# A nanobody against a bacterial oxidoreductase dimerisation domain

The binder covers a patch of the target where helix, strand and loop meet, with hydrophobic side chains lying beside charged ones. The target is a bacterial pyridine nucleotide-disulphide oxidoreductase dimerisation domain-containing protein, and the binder is a nanobody (VHH). No experiment stands behind these structures or binding outcomes; all are predictions.

Target sequence: MLEAKGKRLGFLKSDERVVPRVTFVAPEVASVGMTADEAKKRFKKALVGRYHVASLGRAATDNGRFGLVKIVAHPTTRKVLGCHMLSEHAGEMVHEAALAIHLGATVDKVASLIHAYPTWSEAVVAAASACVLE

Starting binder: QVQLVESGGGLVQSGDSLRLSCTASGRLSDLNIVGWYRQAPGKRRELVADIFNDGYTDYADSVKGRFTISRDNTKDTVYLQMNSLKPEDTAVYYCNAYNFILGSDYWGKGTQVTVSS

Predicted structure:
């Protein structure tokens, strides 16, 4: 039986304690929280930021030439609701995005991070900075 | 699976108050958004009010100032206090909860509210 209303995260277990999982293909795929479509449906609008990973200096040194990071945030509070990524380092970035969501961080807070932690990705910061109302 | 059970619906007169309850089978604090939707006959289901796990609330324009959503994590329950009810508030009211980690929502079975003039 497939879930009619929920998202599937690859081959995740059916337990409600399922955390985001990293696929072991290159590039990695990772996701947490609401999609832009879900947020728009519930709140009428959403802040959505997109950044193509190929523009990163680190991606050039790691030979990672493509990918996308998408951040979804609440239209009024600007709090991060979700993050969806296709990137060579998606597994590391998804945990940081999950923490931002858990702590109730706004896209402005995320965008203001300047290499504060080794695992924060410039791509996540860039996507947060690129948020526009949709 | 989280189960949501609504209660508190009924028949009331215009101007009356009513309080709906939505009790979660698990810890309410694990549900990032809990909200109330309503659906009148022949109409689309519409969002009435949301409460986030940090306490932020939002309301449909049609109910602002009359309805208040609140939560009690010790009882794993979310409330919708409905004051100054109008016949146009007549609908089945559904509880909905969204879990950010699972990326999915859950629905209760609904409770009928009928407001006579």
């Amino acid at each position: 039986m497939l879930e009619a209303k929920g998202k599937r995260l690859g081959f995740l277990k059916s337990d409600e304690r399922v955390v985001p999982r990293v696929t072991f293909v290159a590039p990695e795929v990772a996701s947490v929280g609401m999609t832009a479509d879900e947020a728009k449906k519930r709140f009428k609008k959403a802040l959505v930021g997109r950044y193509h990973v190929a523009s990163l200096g680190r991606a050039a040194t790691d030979n990672g030439r493509f990918g996308l990071v998408k951040i979804v945030a609440h239209p009024t509070t600007r709090k991060v609701l979700g993050c969806h990524m296709l990137s060579e380092h998606a597994g590391e970035m998804v945990h940081e995005a999950a923490l931002a969501i858990h702590l109730g961080a706004t896209v402005d807070k995320v965008a203001s991070l300047i290499h504060a932690y080794p695992t924060w990705s410039e791509a996540v910061v860039a996507a947060a900075s690129a948020c526009v109302l949709e | 699976q989280v189960q949501l059970v609504e209660s508190g619906g009924g028949l009331v007169q215009s101007g009356d108050s009513l309080r709906l309850s939505c009790t979660a089978s698990g810890r309410l604090s694990d549900l990032n958004i809990v909200g109330w939707y309503r659906q009148a006959p022949g109409k689309r289901r519409e969002l009435v009010a949301d409460i986030f796990n940090d306490g932020y609330t939002d309301y449909a324009d049609s109910v602002k100032g009359r309805f208040t959503i609140s939560r009690d994590n010790t009882k794993d329950t979310v409330y919708l206090q409905m004051n100054s009810l109008k016949p146009e508030d007549t609908a089945v009211y559904y509880c909905n909860a969204y879990n950010f980690i699972l990326g999915s929502d859950y629905w209760g079975k609904g409770t009928q509210v009928t407001v006579s003039s």

Numbering runs sequentially along each chain, without an antibody scheme. In the starting model, binder Y37, L47, D50 and N96 surround target R42. From the binder's CDR2 loop, F52 lies against target F43 and H74, Y56 against H74 and T77, and D54 pairs with K79. Binder I33 and Y98 cover target M34, and Y98 also hydrogen-bonds to E38. In CDR3, binder F100 makes a backbone-to-backbone hydrogen bond with target G33 and nestles among target M34, L81 and I101.

Each mutant is built on and compared with the template, the best design so far.

1. Y106->H in the binder is predicted to weaken binding. This CDR3 tyrosine has no lasting target contact, and the mutant cannot be placed reliably, so contacts do not explain the loss. The starting design remains the template.

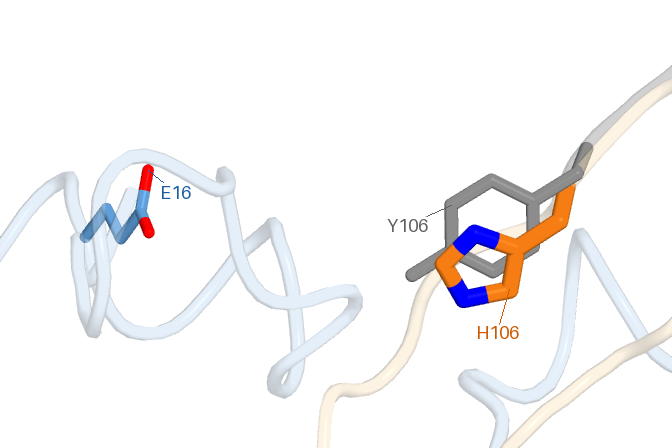
Y106->H near target E16, with the old side chain gray, the new one orange and the target blue. Only one of the repeated predictions is pictured each time, with dashes for its possible hydrogen bonds; only those that persist from model to model count as bonds in the text.

2. Mutant N96->Q/L102->N behaves in the model as a severely compromised binder, with no dependable pose. Binder N96 hydrogen-bonds to target R42, and glutamine's extra carbon may misplace the amide. Binder L102 has no steady partner, but making it polar could also contribute. Neither mutation is kept.

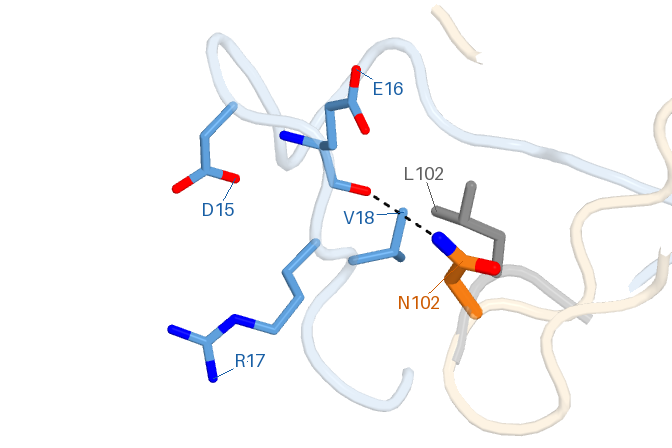
L102->N with target D15, E16, R17 and V18.

3. If the binder acquires D58->E/G103->S, the complex is expected to be more stable. Binder D58 has no regular contact, whereas the longer glutamate hydrogen-bonds to target H74. Binder G103 only grazes target G33 and E38, whereas serine hydrogen-bonds to the G33 backbone. Either new bond could account for the gain, and both mutations enter the template.

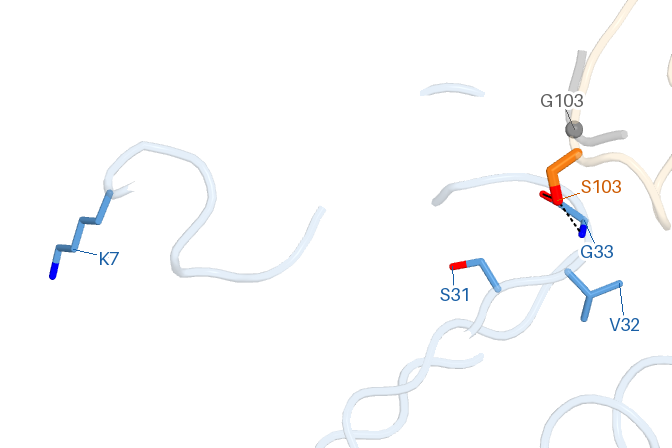
G103->S with target K7, S31, V32 and G33.

4. The binder with F52->N/S103->V is a far weaker predicted hit than the template and is set aside. Asparagine lacks the ring that rests on target F43 and H74, and valine has no hydroxyl to offer the target G33 backbone. With the mutant's placement uncertain, either loss could be responsible.

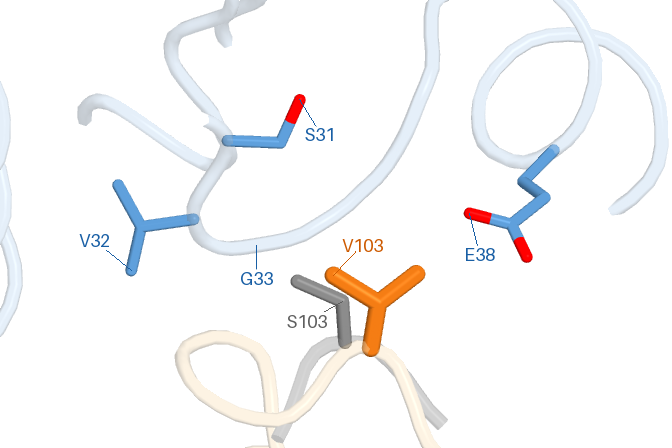
S103->V with target S31, V32, G33 and E38.

5. The computed effect of E58->W/N96->Y on binding is a large reduction. Bulky aromatics replace the hydrogen-bond partners of target H74 and R42, and no convincing pose emerges. The rings may crowd sites suited to smaller polar groups. The template is unchanged.

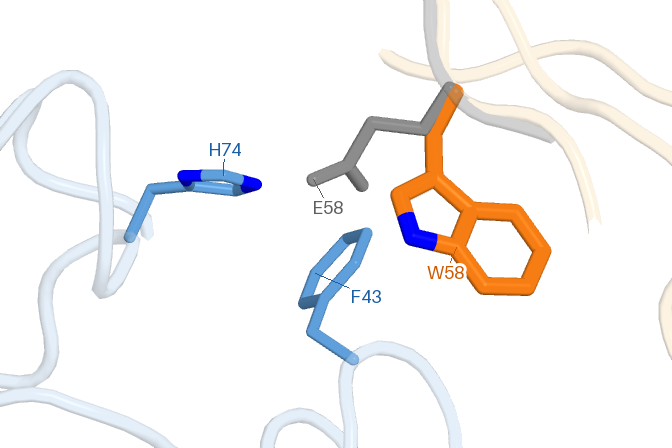
E58->W beside target F43 and H74.

6. Y56->L/E58->L is predicted to weaken binding greatly, leaving the binder's position unresolved. Binder Y56 lays a flat ring against target H74 and T77, which branched leucine may imitate poorly, and leucine at 58 has no polar group for H74. Both mutations alter partners of the same histidine, and both are dropped.

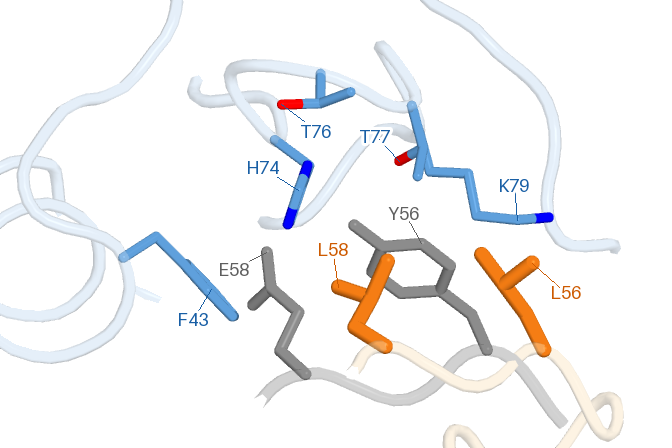
Y56->L/E58->L with target F43, H74, T76, T77 and K79.

7. Mutant G35->N/F100->L is modelled as a much poorer binder and is not retained. Binder G35 brushes target R42, so a side chain here might crowd the arginine. Leucine at 100 changes the shape presented to target M34, L81 and I101. There is no trustworthy pose, and this pair alone cannot tell us which mutation matters.

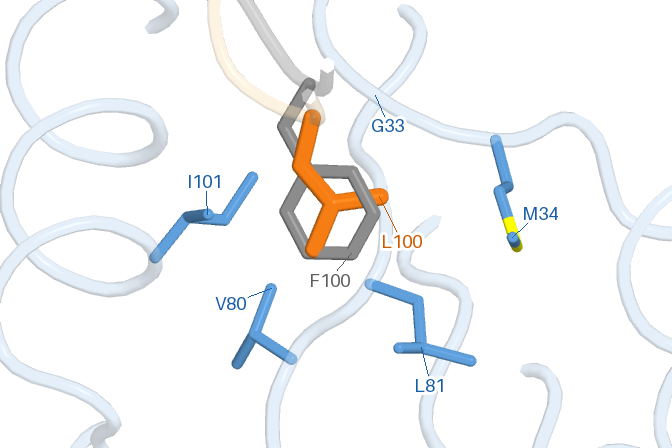
F100->L with target G33, M34, V80, L81 and I101.

8. With N96->Y/F100->Y, the complex is expected to be far less stable, so the template stands. Tyrosine again replaces the small amide that bonds to target R42, while position 100 gains a hydroxyl where the template meets hydrophobic target M34, L81 and I101. Crowding and the cost of burying a polar group are both plausible, but the model is too uncertain to show either.

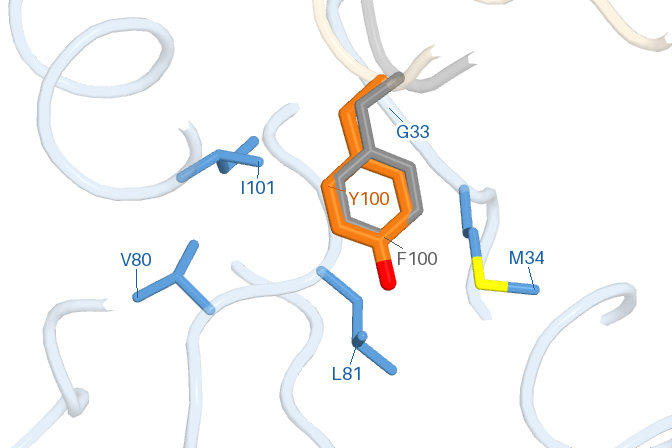
F100->Y with target G33, M34, V80, L81 and I101.

9. The binder with L31->F is a weaker predicted hit and is passed over. Neither side chain at this CDR1 position holds a target contact, yet the interface shifts. Binder I101 gains packing against target A98, while binder I33 loses its packing on target M34 and binder Y98 its packing on target E38. The larger ring probably acts indirectly, by rearranging the binder's loops.

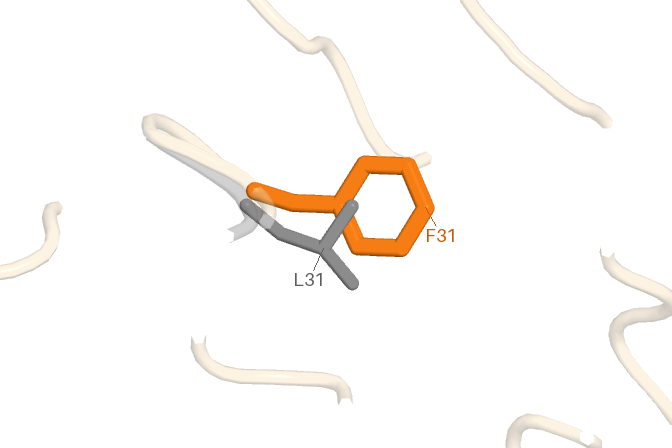
L31->F, with no target residue close enough to draw.

10. The modelled effect of G35->T/E58->L is a steep reduction in binding, with no settled pose. Threonine adds a branched side chain close to target R42, and leucine removes the carboxylate available to target H74. Both positions have appeared in other unfavorable pairs, but neither has been changed alone. The template keeps G35 and E58.

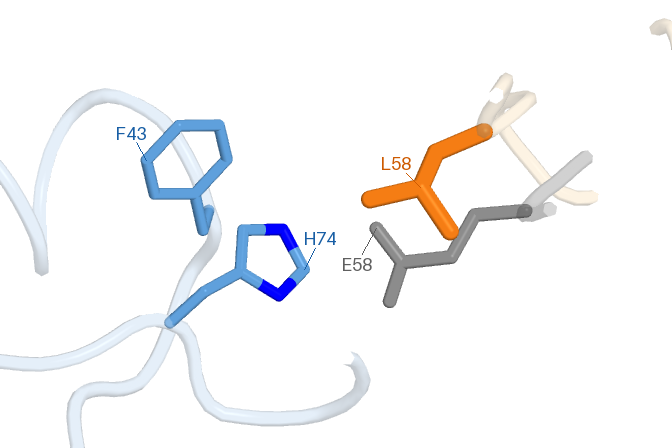
E58->L beside target F43 and H74.

11. Y56->W/I101->P sharply weakens predicted binding and is discarded. Tryptophan may be too broad for the tyrosine's seat on target H74 and T77. Binder I101 only skims target V32 and A98, but proline restricts the backbone right beside binder F100 and its bond to target G33. Without a reliable pose, both explanations remain guesses.

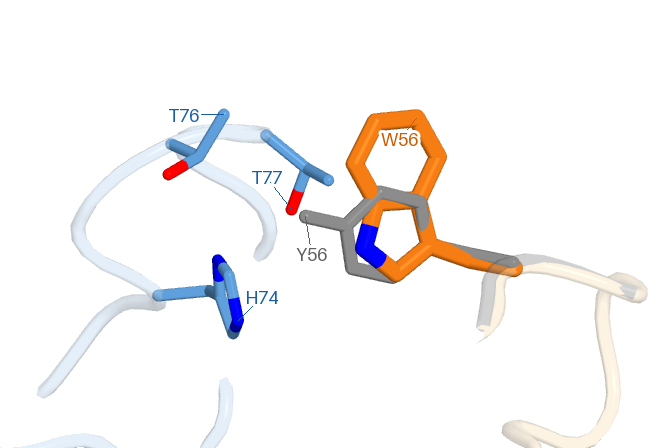
Y56->W with target H74, T76 and T77.

12. Mutant F100->V behaves in the model as a badly compromised binder, and it cannot be positioned with confidence. Here a single mutation isolates position 100. Valine is hydrophobic but short and branched next to the backbone, so it may fail to reach target M34, L81 and I101, or disturb the backbone bond to G33. The template keeps F100.

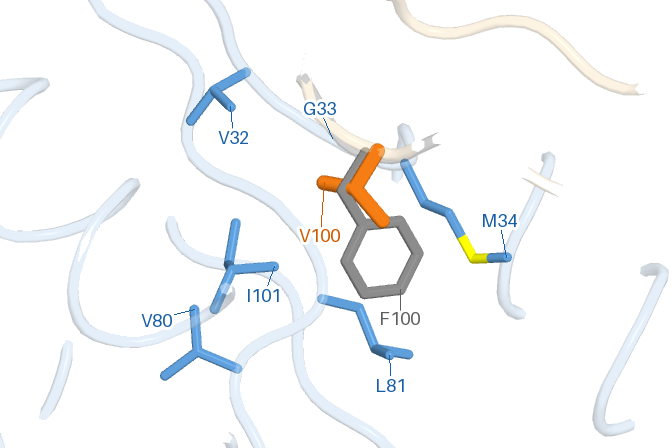
F100->V with target V32, G33, M34, V80, L81 and I101.

13. If the binder acquires F100->Q/I101->Y, the predicted complex is much less stable and its geometry unclear. Glutamine offers a polar amide to the hydrophobic patch around target L81, and tyrosine adds bulk where binder I101 lightly meets target V32 and A98. Either could be costly, and neither is carried forward.

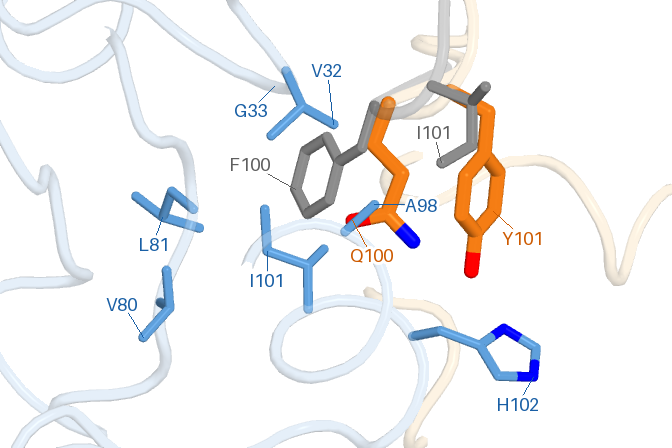
F100->Q/I101->Y with target V32, G33, L81, A98, I101 and H102.

14. The binder with F52->K/Y98->R is computed to be a far weaker hit, with no credible pose. In the template, binder F52 rests on target F43 and H74, while binder Y98 covers target G33, M34 and E38 and hydrogen-bonds to E38 and the G33 backbone. Flexible cations probably replace these rings poorly, and nearby target R42 may repel them. Both rings stay.

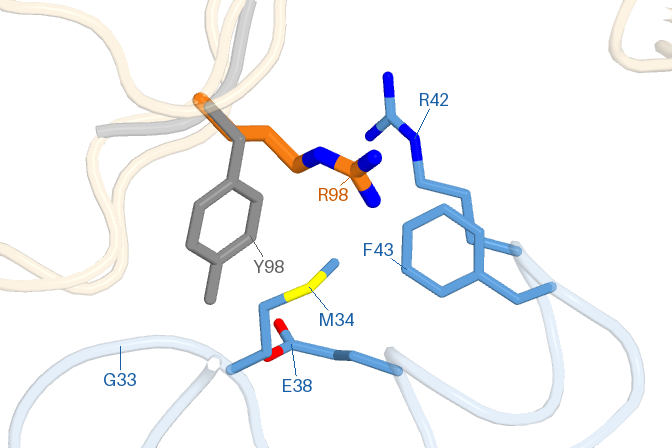
Y98->R with target G33, M34, E38, R42 and F43.

15. The predicted effect of N99->R/I101->L on binding is an improvement, and this mutant becomes the template. Position 99 has no steady target contact before or after, and leucine at 101 grazes target V32 and A98 just as isoleucine does. The contacts do not explain the gain, and neither mutation can take the credit alone.

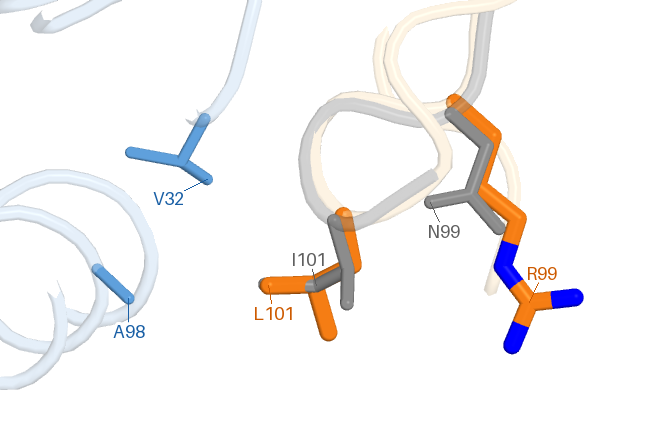
N99->R/I101->L with target V32 and A98.

16. F100->L strengthens modelled binding and joins the template. Leucine preserves the backbone bond to target G33 and the packing against target M34, L81 and I101, and it also presses on G33. Nearby, binder L101 now packs against target I101, and binder S103 against target G33, suggesting that the loop seats more closely. This points to G35->N as the likelier problem in mutant 7, although the template has since changed at 99 and 101.

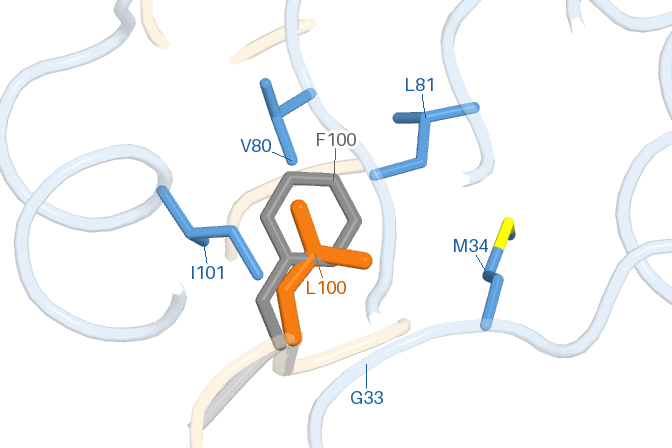
F100->L among target G33, M34, V80, L81 and I101.

17. Mutant D54->G behaves as a poorer binder in the prediction and is not adopted. The aspartate forms a salt bridge with target K79, whereas glycine makes no lasting contact. Losing that charge pair is the simplest explanation, though glycine may also loosen CDR2.

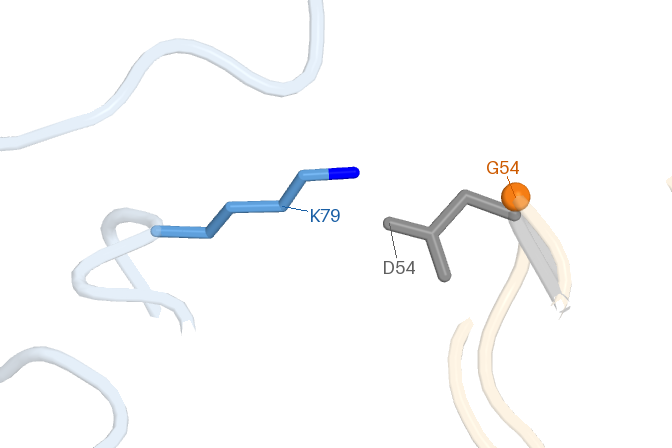
D54->G beside target K79.

18. With F52->Y, the complex is expected to be less stable. Phenylalanine lies against both target F43 and H74, but tyrosine retains only H74. The added hydroxyl may shift the ring away from its nonpolar partner, so F52 stays.

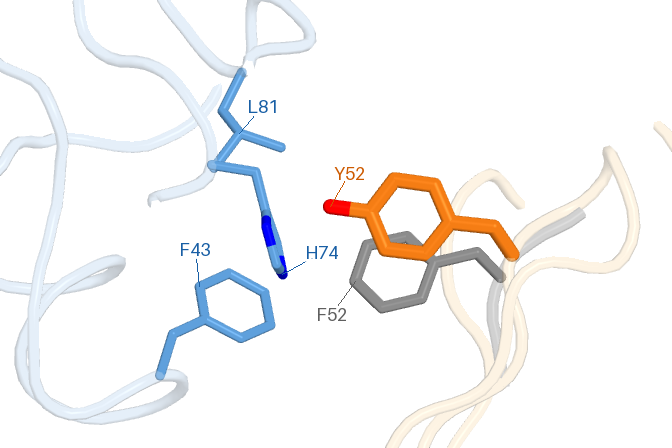
F52->Y with target F43, H74 and L81.

The best design overall is mutant 16, which carries D58->E/N99->R/F100->L/I101->L/G103->S. It is predicted to bind far better than the starting design, though its modelled interface is only moderately confident.

Final binder: QVQLVESGGGLVQSGDSLRLSCTASGRLSDLNIVGWYRQAPGKRRELVADIFNDGYTEYADSVKGRFTISRDNTKDTVYLQMNSLKPEDTAVYYCNAYRLLLSSDYWGKGTQVTVSS

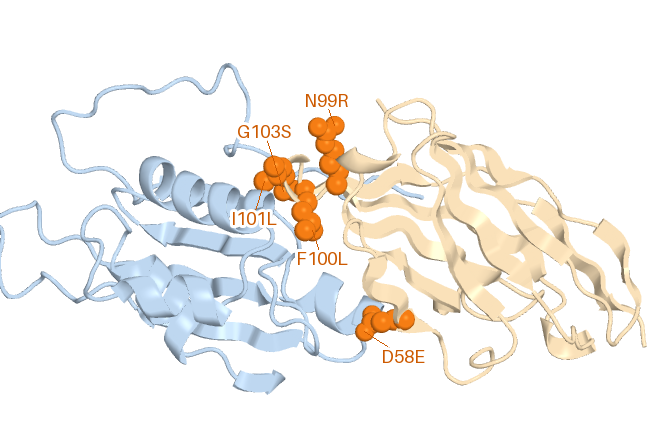
The whole final complex, with the target pale blue, the binder pale orange and side chains that differ from the start as orange spheres.

The predictions favor a binder whose CDR3 hydrogen-bonds to the backbone of target G33 and covers the hydrophobic surface beside it. Binder position 100 appears to need a nonpolar side chain with enough reach: leucine does best in the final loop, phenylalanine serves, and valine fares much worse. Leucine at 101 packs against target A98 and I101, and serine at 103 supplies another bond to G33. These two, like binder E58 and R99, arrive in paired mutations, so their separate contributions are unknown.

Around target F43, H74 and K79, the models prefer binder phenylalanine over tyrosine at 52 and an acidic side chain over glycine at 54, with Y56 and E58 also engaging the histidine. Around target R42, the favored design keeps binder D50 for charge pairing, N96 for a hydrogen bond, Y37 and L47 for packing, and glycine at 35, while binder I33 and Y98 cover neighboring target M34. Paired mutants suggest avoiding extra bulk at 35 and 96, hydrophobic replacements at 58, polar groups at 100, and replacement of the tyrosines at 56 and 98. Binder L31 and Y106 also deserve care, since the substitutions tried there lower predicted binding even though neither residue has a steady target contact.